Interviewer: The target is a pyridoxamine 5'-phosphate oxidase family protein from Bifidobacterium, and the design is a 64-residue minibinder.

Target sequence: MTARRNDERTTAGAHRMMRRADREVSDPAQVAAIVASCKIIRIAYMDAEGLTVVPMNFGYVSEGIGNATRPTFYFHSAPIGRKIDAIKAAGNKLSVAFEMETDCEVVAGRVPCNWGEAFKSVVGTGVASIVSDLDESRLALEMLMRQQAGMEHVEFTDQQVRSVTVWKVESDYVTAKVRERPQPRQ

Starting binder: DDPEEVRALVEEALSAPEELFGKSGDEYDRNMYPMFSSLFEQAEKMGSKEKVANLFRFMLQSAQ

Structure prediction before any mutation:
């Protein structure tokens, strides 16, 4: 017999999993659209207590260089807490990962194996730091109001800006993933 | 009716800020009430029911 030797090895998948070999660069417009439609970002980080993930309301700016967009996410919080302690312990340079998603739905199939989910997500990495500049803190609060409440040109007094701790995540890698709705069949 | 309900909830929450933001004596908690009160005034001047409702949601999430 000569049953075909059939090497169905799935080696192609291993190559695509290497980040350095497959550096995904998402379309900046697609990333921007997803970020604009989200209210919650999940920030993952490591500290002395271990790995953790915190959901946060955010604001952002997307002023990029050239065609690349490197969003900076802004947050406010109490001056004391686990995440603020972690940023300080890291010398104001805490490595983080982040994820956000929108438009999630379960999509029914005609048979069980065709059931799936549609969604849009942004994932990435960056560096967290506490903002000390008053003007940057004011901008961060304005961007939070824009994102969370749709309010533009919100006014803050200097005392109000000084009364909260503002921190940011400057992204260094961002990618978008879209899983589309299945098309109707004939 | 949804906007009137949201406004009533906002007024109730702001009438007892210690229950919303805690009673820690923390300067942050004491500053949050006048901060959000000012923000609600600005949202109402913009005349958008959606902005007021979204701001209320944000306030509750910030009071954790």
């Amino acid at each position: 017999m000569t049953a075909r030797r059939n090497d169905e090895r799935t080696t192609a998948g291993a190559h695509r999993m290497m980040r350095r070999a497959d550096r995904e660069v998402s379309d900046p417009a697609q990333v921007a659209a997803i970020v604009a439609s989200c209210k919650i970002i999940r920030i993952a980080y490591m500290d002395a207590e271990g790995l953790t993930v915190v959901p946060m309301n955010f604001g952002y700016v997307s002023e990029g260089i050239g065609n690349a967009t490197r969003p900076t996410f802004y947050f406010h919080s109490a001056p004391i807490g686990r995440k603020i302690d972690a940023i300080k312990a890291a010398g104001n340079k805490l490595s983080v990962a982040f994820e956000m998603e929108t438009d999630c739905e379960v999509v029914a199939g005609r048979v069980p194996c065709n059931w799936g989910e549609a969604f849009k997500s942004v994932v990435g990495t960056g560096v967290a730091s506490i903002v000390s500049d008053l003007d940057e803190s004011r901008l961060a609060l304005e961007m939070l109001m824009r994102q969370q409440a749709g309010m533009e040109h919100v006014e803050f007094t200097d005392q109000q800006v000084r009364s909260v701790t503002v921190w940011k995540v400057e992204s260094d890698y961002v990618t978008a993933k879209v899983r589309e709705r299945p098309q109707p069949r004939q | 009716d949804d906007p009137e309900e949201v406004r009533a909830l906002v007024e109730e929450a702001l009438s007892a800020p210690e229950e919303l933001f805690g009673k820690s004596g923390d300067e942050y908690d004491r500053n949050m009430y006048p901060m959000f009160s000012s923000l609600f005034e600005q949202a109402e001047k913009m005349g958008s029911k959606e902005k007021v409702a979204n701001l209320f949601r944000f306030m509750l999430q910030s009071a954790q």

What is the site like?

Designer: It combines a hydrophobic patch around target Met145, Met151 and Phe156 with polar strand residues Asn57 and His76 and a loop from Ser77 to Pro79. The binder's second and third helices lie against it. All structures and outcomes here are computed, not measured.

Interviewer: The starting binder is our running best. The first trial pairs Met32Val in helix 2 with Asn54Tyr in helix 3, replacing residues that touch target Val164 and Ala149, respectively. Would that disrupt binding?

Designer: Yes, severely, in the prediction. No reliable bound arrangement emerges. Valine may reach too little and tyrosine may crowd the target helix, but their effects can't be separated.

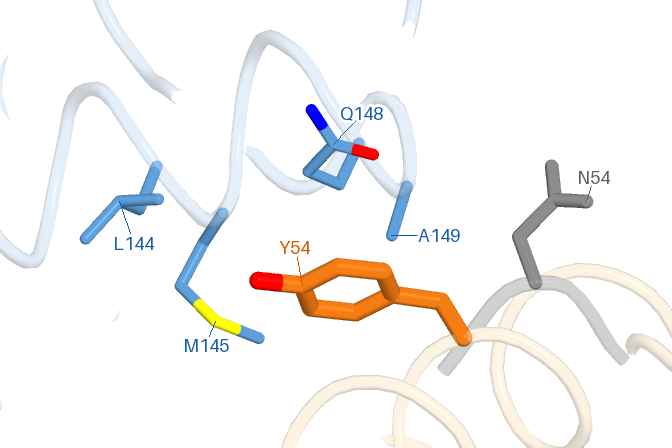
Binder Asn54Tyr is shown near target Gln148 and Ala149, with the old side chain gray, the new one orange and target residues blue. Only one of the repeated predictions is pictured each time, with dashes for its possible hydrogen bonds; the text goes by what most predictions agree on, which may be fewer bonds.

Interviewer: Binder Phe58, in helix 3, nestles among target Asn57, His76, Met145 and Gln148. Is Phe58His better, worse or equivalent?

Designer: A worse binder, as modelled, with an uncertain placement. Histidine's smaller, more polar ring probably fills this partly greasy pocket less well.

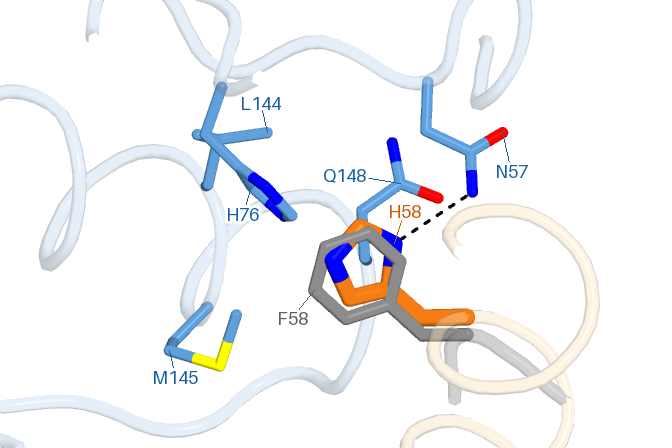
Binder Phe58His is shown with target Asn57, His76, Met145 and Gln148.

Interviewer: Binder Leu55 grazes target Met145, Ala149 and Met151, while binder Ser62 hydrogen-bonds to target His76. Are Leu55Ser and Ser62Asn, with Phe58Arg in that pocket, likely to strengthen binding?

Designer: No, they are predicted to weaken it, and the new contacts are unclear. Burying a charge and shedding hydrophobic surface could both contribute.

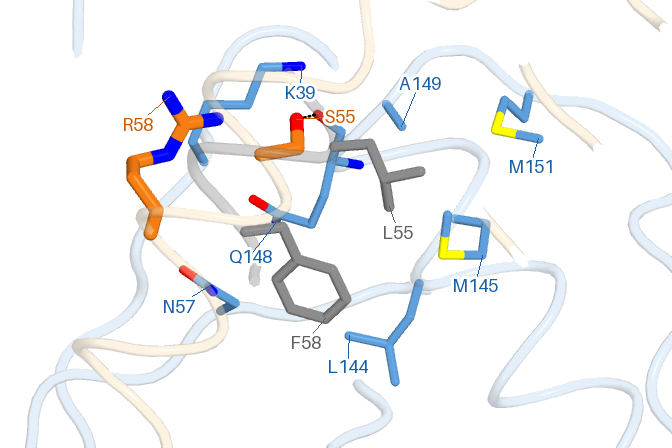
Binder Phe58Arg and Leu55Ser appear near target Asn57, Met145 and Met151.

Interviewer: Binder Tyr28, in helix 2, hydrogen-bonds to target His76 and rests against Ser77, Ala78, Pro79 and Val164. Should Tyr28Gly be considered a downgrade?

Designer: Yes, a predicted downgrade, without a convincing docked position. Glycine has no side chain to cover the loop, and its flexibility may loosen the helix.

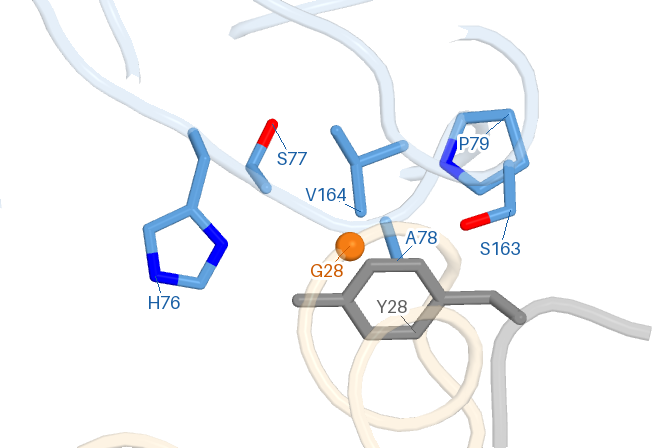
The Tyr28Gly variant is laid onto the earlier design's pose beside target His76, Ala78 and Pro79.

Interviewer: Binder Leu39 touches target Met145 and Phe156, binder Lys51 lies along target Gly150 and Met151, and binder Asn54 meets target Ala149. How would you tag Leu39Asn, Lys51Ile and Asn54Tyr together: better, worse or tie?

Designer: Far worse, by computation, with no dependable pose. Polar asparagine probably suits the hydrophobic patch poorly. Asn54Tyr again accompanies a large loss, which makes it a suspect without isolating it.

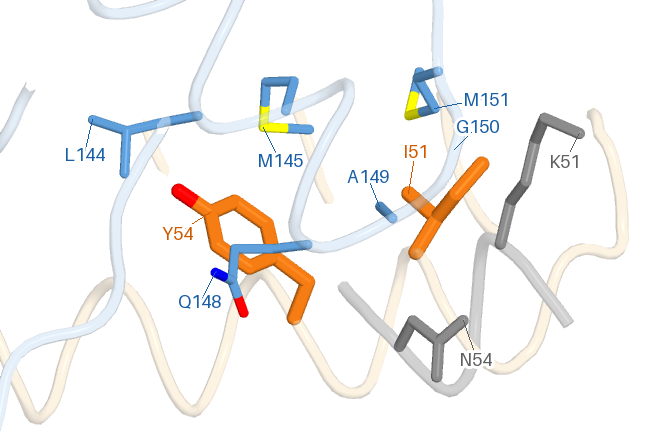
Binder Asn54Tyr and Lys51Ile are shown with target Ala149, Gly150 and Met151.

Interviewer: Binder Gln42, in helix 2, leans on target Glu155 and hydrogen-bonds to its backbone. Does Gln42Arg make the binder stick better?

Designer: No, predicted binding worsens, and the placement becomes doubtful. Arginine near glutamate sounds attractive, but a backbone hydrogen bond depends on reach and geometry, which glutamine may supply better.

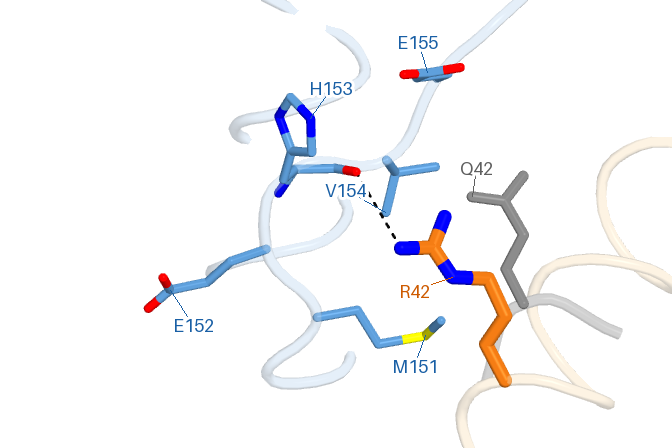
Binder Gln42Arg appears beside the target loop from Met151 to Glu155.

Interviewer: Binder Ala43 touches target Met151. Would Ala43Glu disrupt binding when combined with Phe58Met in the pocket and Ser62Ala at the hydrogen bond to target His76?

Designer: Yes, a large loss is predicted, with no trustworthy pose. The set puts charge beside methionine and removes both a ring and a hydroxyl. Any of these could hurt.

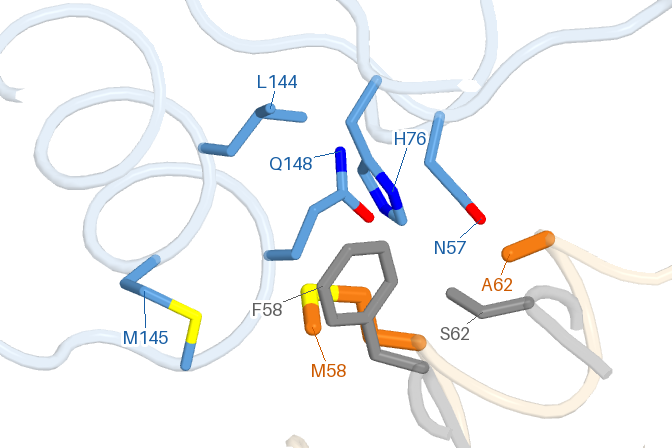
Binder Phe58Met and Ser62Ala are shown with target Asn57, His76 and Met145.

Interviewer: Evaluate Lys51Thr, where helix 3 meets target Gly150 and Met151: better, worse or equivalent?

Designer: About equivalent in the prediction, so the start remains the running best. Threonine keeps the Met151 contact and gives up Gly150, suggesting that lysine's length and charge matter little.

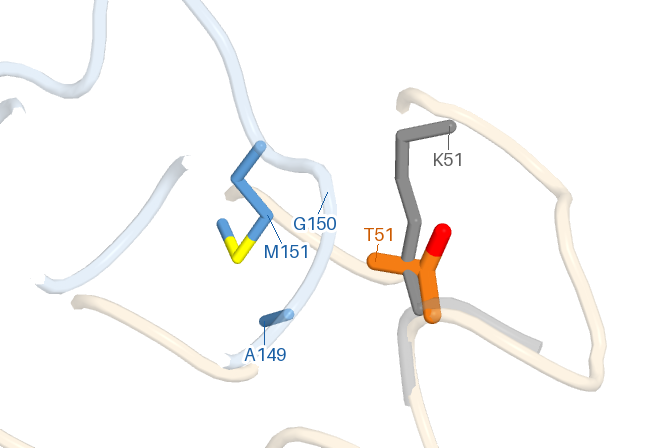
Binder Lys51Thr appears near target Ala149, Gly150 and Met151.

Interviewer: Binder Met35, in helix 2, sits against target Phe156 and Gln160. Is Met35Tyr likely to strengthen binding?

Designer: No, it is expected to weaken it. The new contacts can't be assigned reliably, but tyrosine's hydroxyl may be hard to accommodate in this largely hydrophobic spot.

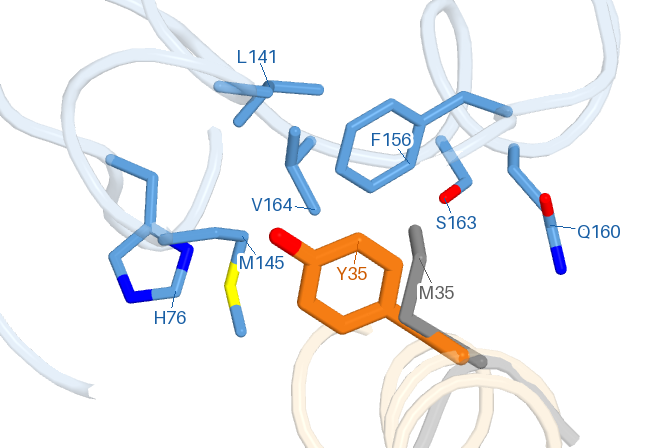
Binder Met35Tyr is shown among target Leu141, Phe156, Gln160 and Val164.

Interviewer: Next come Ser37Thr, Phe56Trp and Gln61Asp. Binder Ser37 and Phe56 make no consistent target contact, while Gln61, in helix 3, hydrogen-bonds to target Asn57. Is this variant a downgrade?

Designer: No, it is a large predicted upgrade and becomes the running best. Asp61 keeps the hydrogen bond and also presses against Asn57, though binder Tyr28 loses touch with target Val164. The shorter side chain may fit more snugly, while Thr37 and Trp56, still off the interface, could affect the fold. The credit belongs to the set.

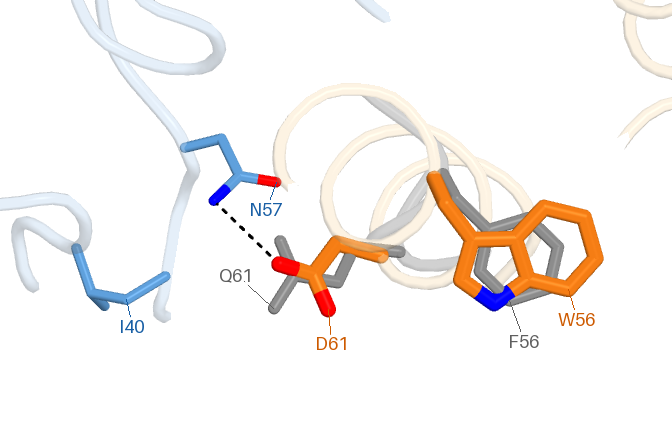
Binder Gln61Asp and Phe56Trp are shown with target Ile40 and Asn57.

Interviewer: In that design's third helix, Arg57 hydrogen-bonds to the backbone of target Gln148, and binder Leu60 has no lasting target contact. Is Arg57Gln with Leu60Glu better, worse or a tie?

Designer: Better, as predicted binding goes, and both carry forward. Neither new residue steadily touches the target, but binder Asn54 gains a hydrogen bond to target Lys39, and binder Tyr28 regains target Val164. A more negative helix may sit more comfortably near that lysine.

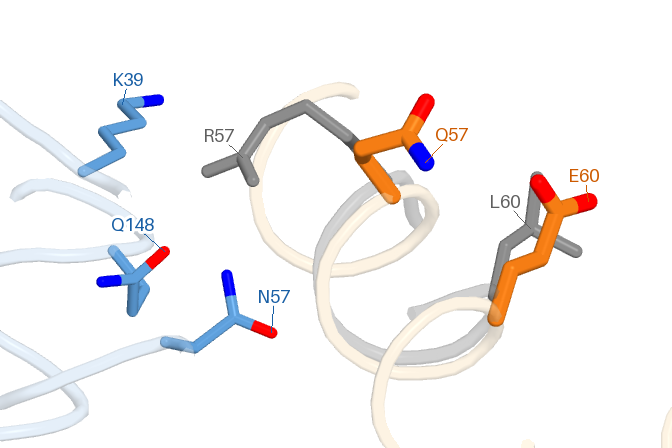
Binder Arg57Gln and Leu60Glu appear with target Lys39, Asn57 and Gln148.

Interviewer: Binder Val10 and Lys49 lie off the interface, while Ser62 bonds to target His76. Do Val10Ala, Lys49Leu and Ser62Thr improve the grip?

Designer: No, modelled binding is much worse. Thr62 touches target Met56 instead of bonding to His76. Binder Asp61 loses target Asn57, and binder Asn54 loses target Lys39. Threonine's extra methyl may displace the helix, although Ala10 and Leu49 could act through the fold.

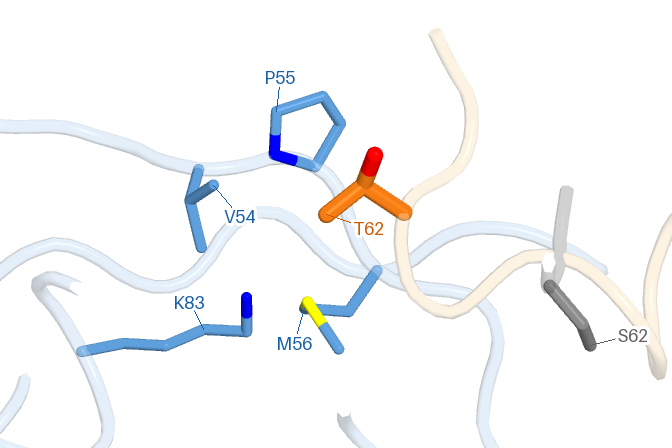
Binder Ser62Thr is shown near target Pro55, Met56 and Lys83, with the old binder laid onto the new pose.

Interviewer: Binder Asp61 both touches and hydrogen-bonds to target Asn57. Is Asp61Leu likely to strengthen binding?

Designer: No, the prediction is weaker binding. Leucine still touches Asn57 but cannot make the hydrogen bond, and binder Asn54's bond to target Lys39 also disappears. This position seems to need a polar partner.

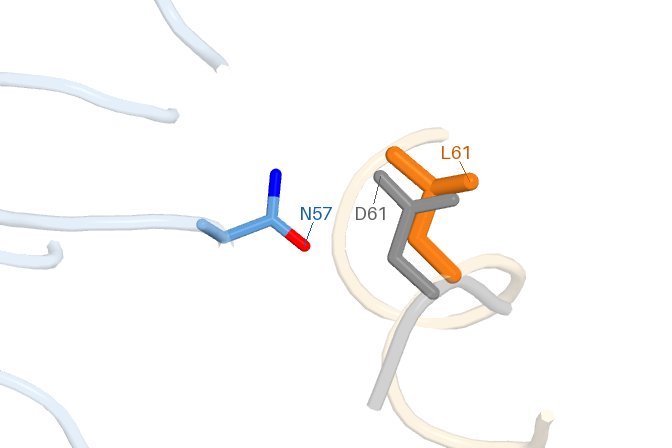
Binder Asp61Leu appears beside target Asn57.

Interviewer: Binder Pro17, in helix 1, has no regular contact with the target. Is Pro17Asn a downgrade from the running best?

Designer: No, a computed upgrade, and it is kept. Asn17 also stays off the interface. Binder Leu55 gains contact with target Met151, while binder Tyr28 loses target Val164. These shifts don't clearly explain the gain, though removing proline may relax the helix.

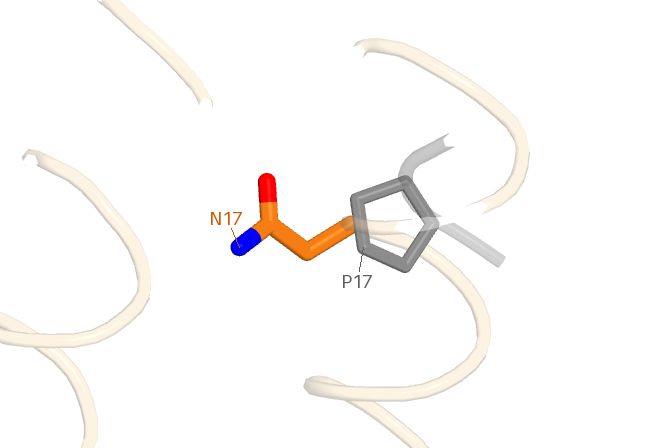
Binder Pro17Asn is shown with no target residue close enough to draw.

Interviewer: Binder Tyr28 now covers target Ser77 to Pro79, while binder Ala43 and Asp61 meet target Met151 and Asn57, respectively. Tag Tyr28Leu, Ala43Asn and Asp61Thr: better, worse or tie?

Designer: Far worse in the prediction, with no settled binding position. Disturbing separate parts of the interface together may be too much, and no single substitution can be blamed.

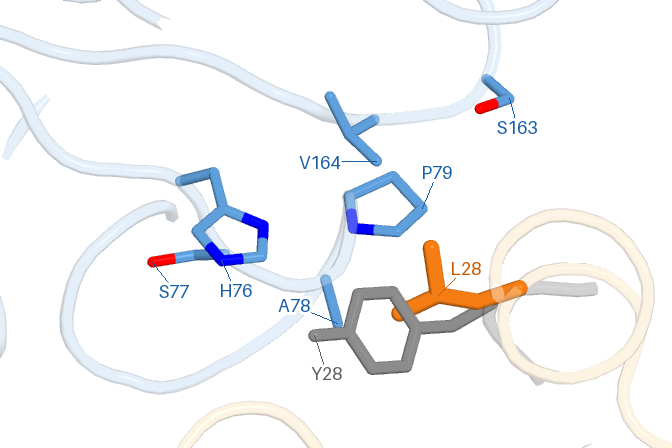
Binder Tyr28Leu appears near target Ser77, Ala78 and Pro79.

Interviewer: Binder Met35 still meets target Phe156 and Gln160, and binder Lys51 meets target Gly150 and Met151. Does Met35Phe with Lys51Ile make it stick better?

Designer: No, predicted binding stays roughly level, so neither is kept. Phe35 contacts target Leu141, Phe156 and Val164, and Ile51 retains Met151. A ring apparently fits at 35, hinting that tyrosine's hydroxyl is the difficulty, though the surrounding sequence differs.

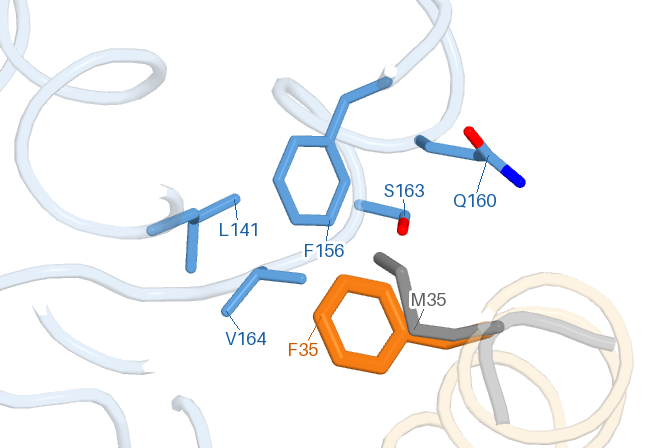
Binder Met35Phe is shown among target Leu141, Phe156 and Val164.

Interviewer: Would Tyr28Asn, Leu39Phe and Asp61Glu disrupt binding? The old residues meet, in order, the target's Ser77 to Pro79 loop, its Met145 and Phe156, and its Asn57.

Designer: Yes, binding is predicted to suffer. Asn28 keeps Ala78 and Pro79 but loses Ser77, and Glu61 keeps the hydrogen bond without the close packing. Phe39 adds target Val154, and binder Leu55 gains target Ala149, but these additions apparently don't compensate.

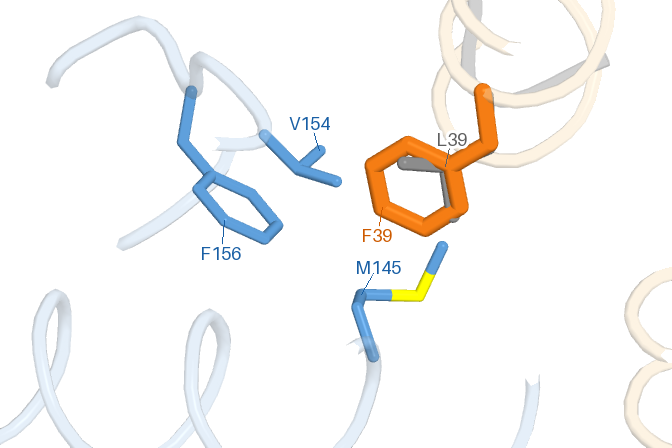
Binder Leu39Phe appears with target Met145, Val154 and Phe156.

Interviewer: Binder Gln42 bonds to target Glu155's backbone, and binder Phe58 fills its pocket, now including target Leu144. Is Gln42Tyr with Phe58Glu better, worse or equivalent?

Designer: Much worse, as modelled. Tyr42 touches target Val154 and lacks the backbone bond. Glu58 hydrogen-bonds to target Asn57 and His76 but gives up the ring's packing. The new bonds probably cannot repay those losses and the cost of burying a charge.

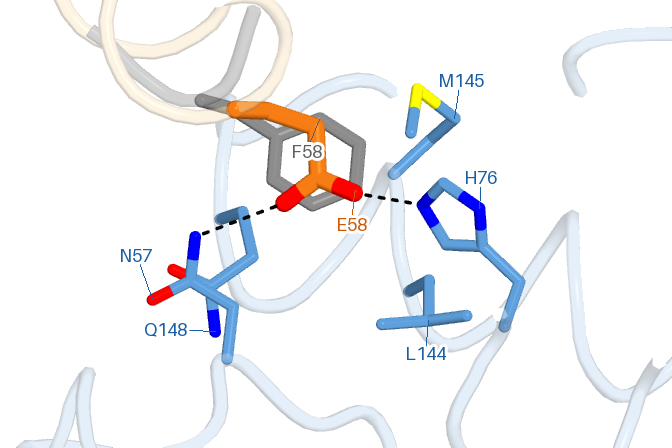
Binder Phe58Glu is shown with target Asn57, His76, Leu144 and Met145.

Interviewer: Which design ranks best overall?

Designer: The one carrying Pro17Asn, Ser37Thr, Phe56Trp, Arg57Gln, Leu60Glu and Gln61Asp, which is predicted to bind far better than the start.

Its sequence: DDPEEVRALVEEALSANEELFGKSGDEYDRNMYPMFTSLFEQAEKMGSKEKVANLWQFMEDSAQ

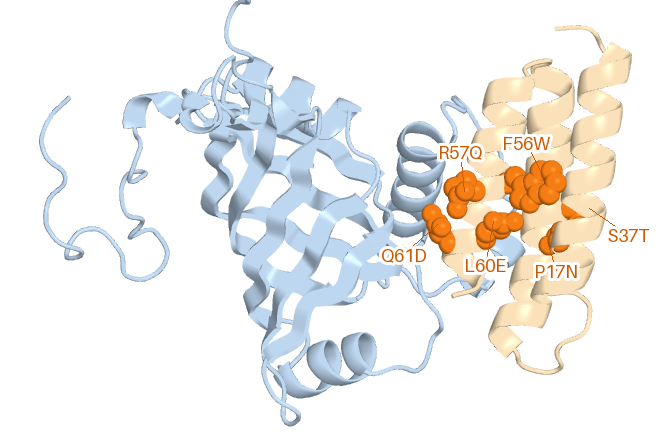
The whole final complex shows the target pale blue and the binder pale orange, with side chains that differ from the start as orange spheres.

Interviewer: What does this target want from a binder?

Designer: The predictions favor aromatic anchors: binder Phe58 between the target's strands and helix, and binder Tyr28 on the Ser77 to Pro79 loop. They favor nonpolar side chains at binder positions 35, 39, 43, 46 and 55, facing target Met145, Met151 and Phe156. Around these, they prefer well-fitted polar groups, with binder Gln42, Asn54, Asp61 and Ser62 bonding to the target's Glu155 backbone, Lys39, Asn57 and His76, respectively. Binder position 51 looks tolerant, and positions off the interface, such as 17, can matter.

Single substitutions argue against glycine at 28, tyrosine at 35, arginine at 42, histidine at 58 and leucine at 61. Combined substitutions warn, less specifically, against bulk at 54, replacing Ser62, and putting polar or charged groups where the target offers hydrophobic packing.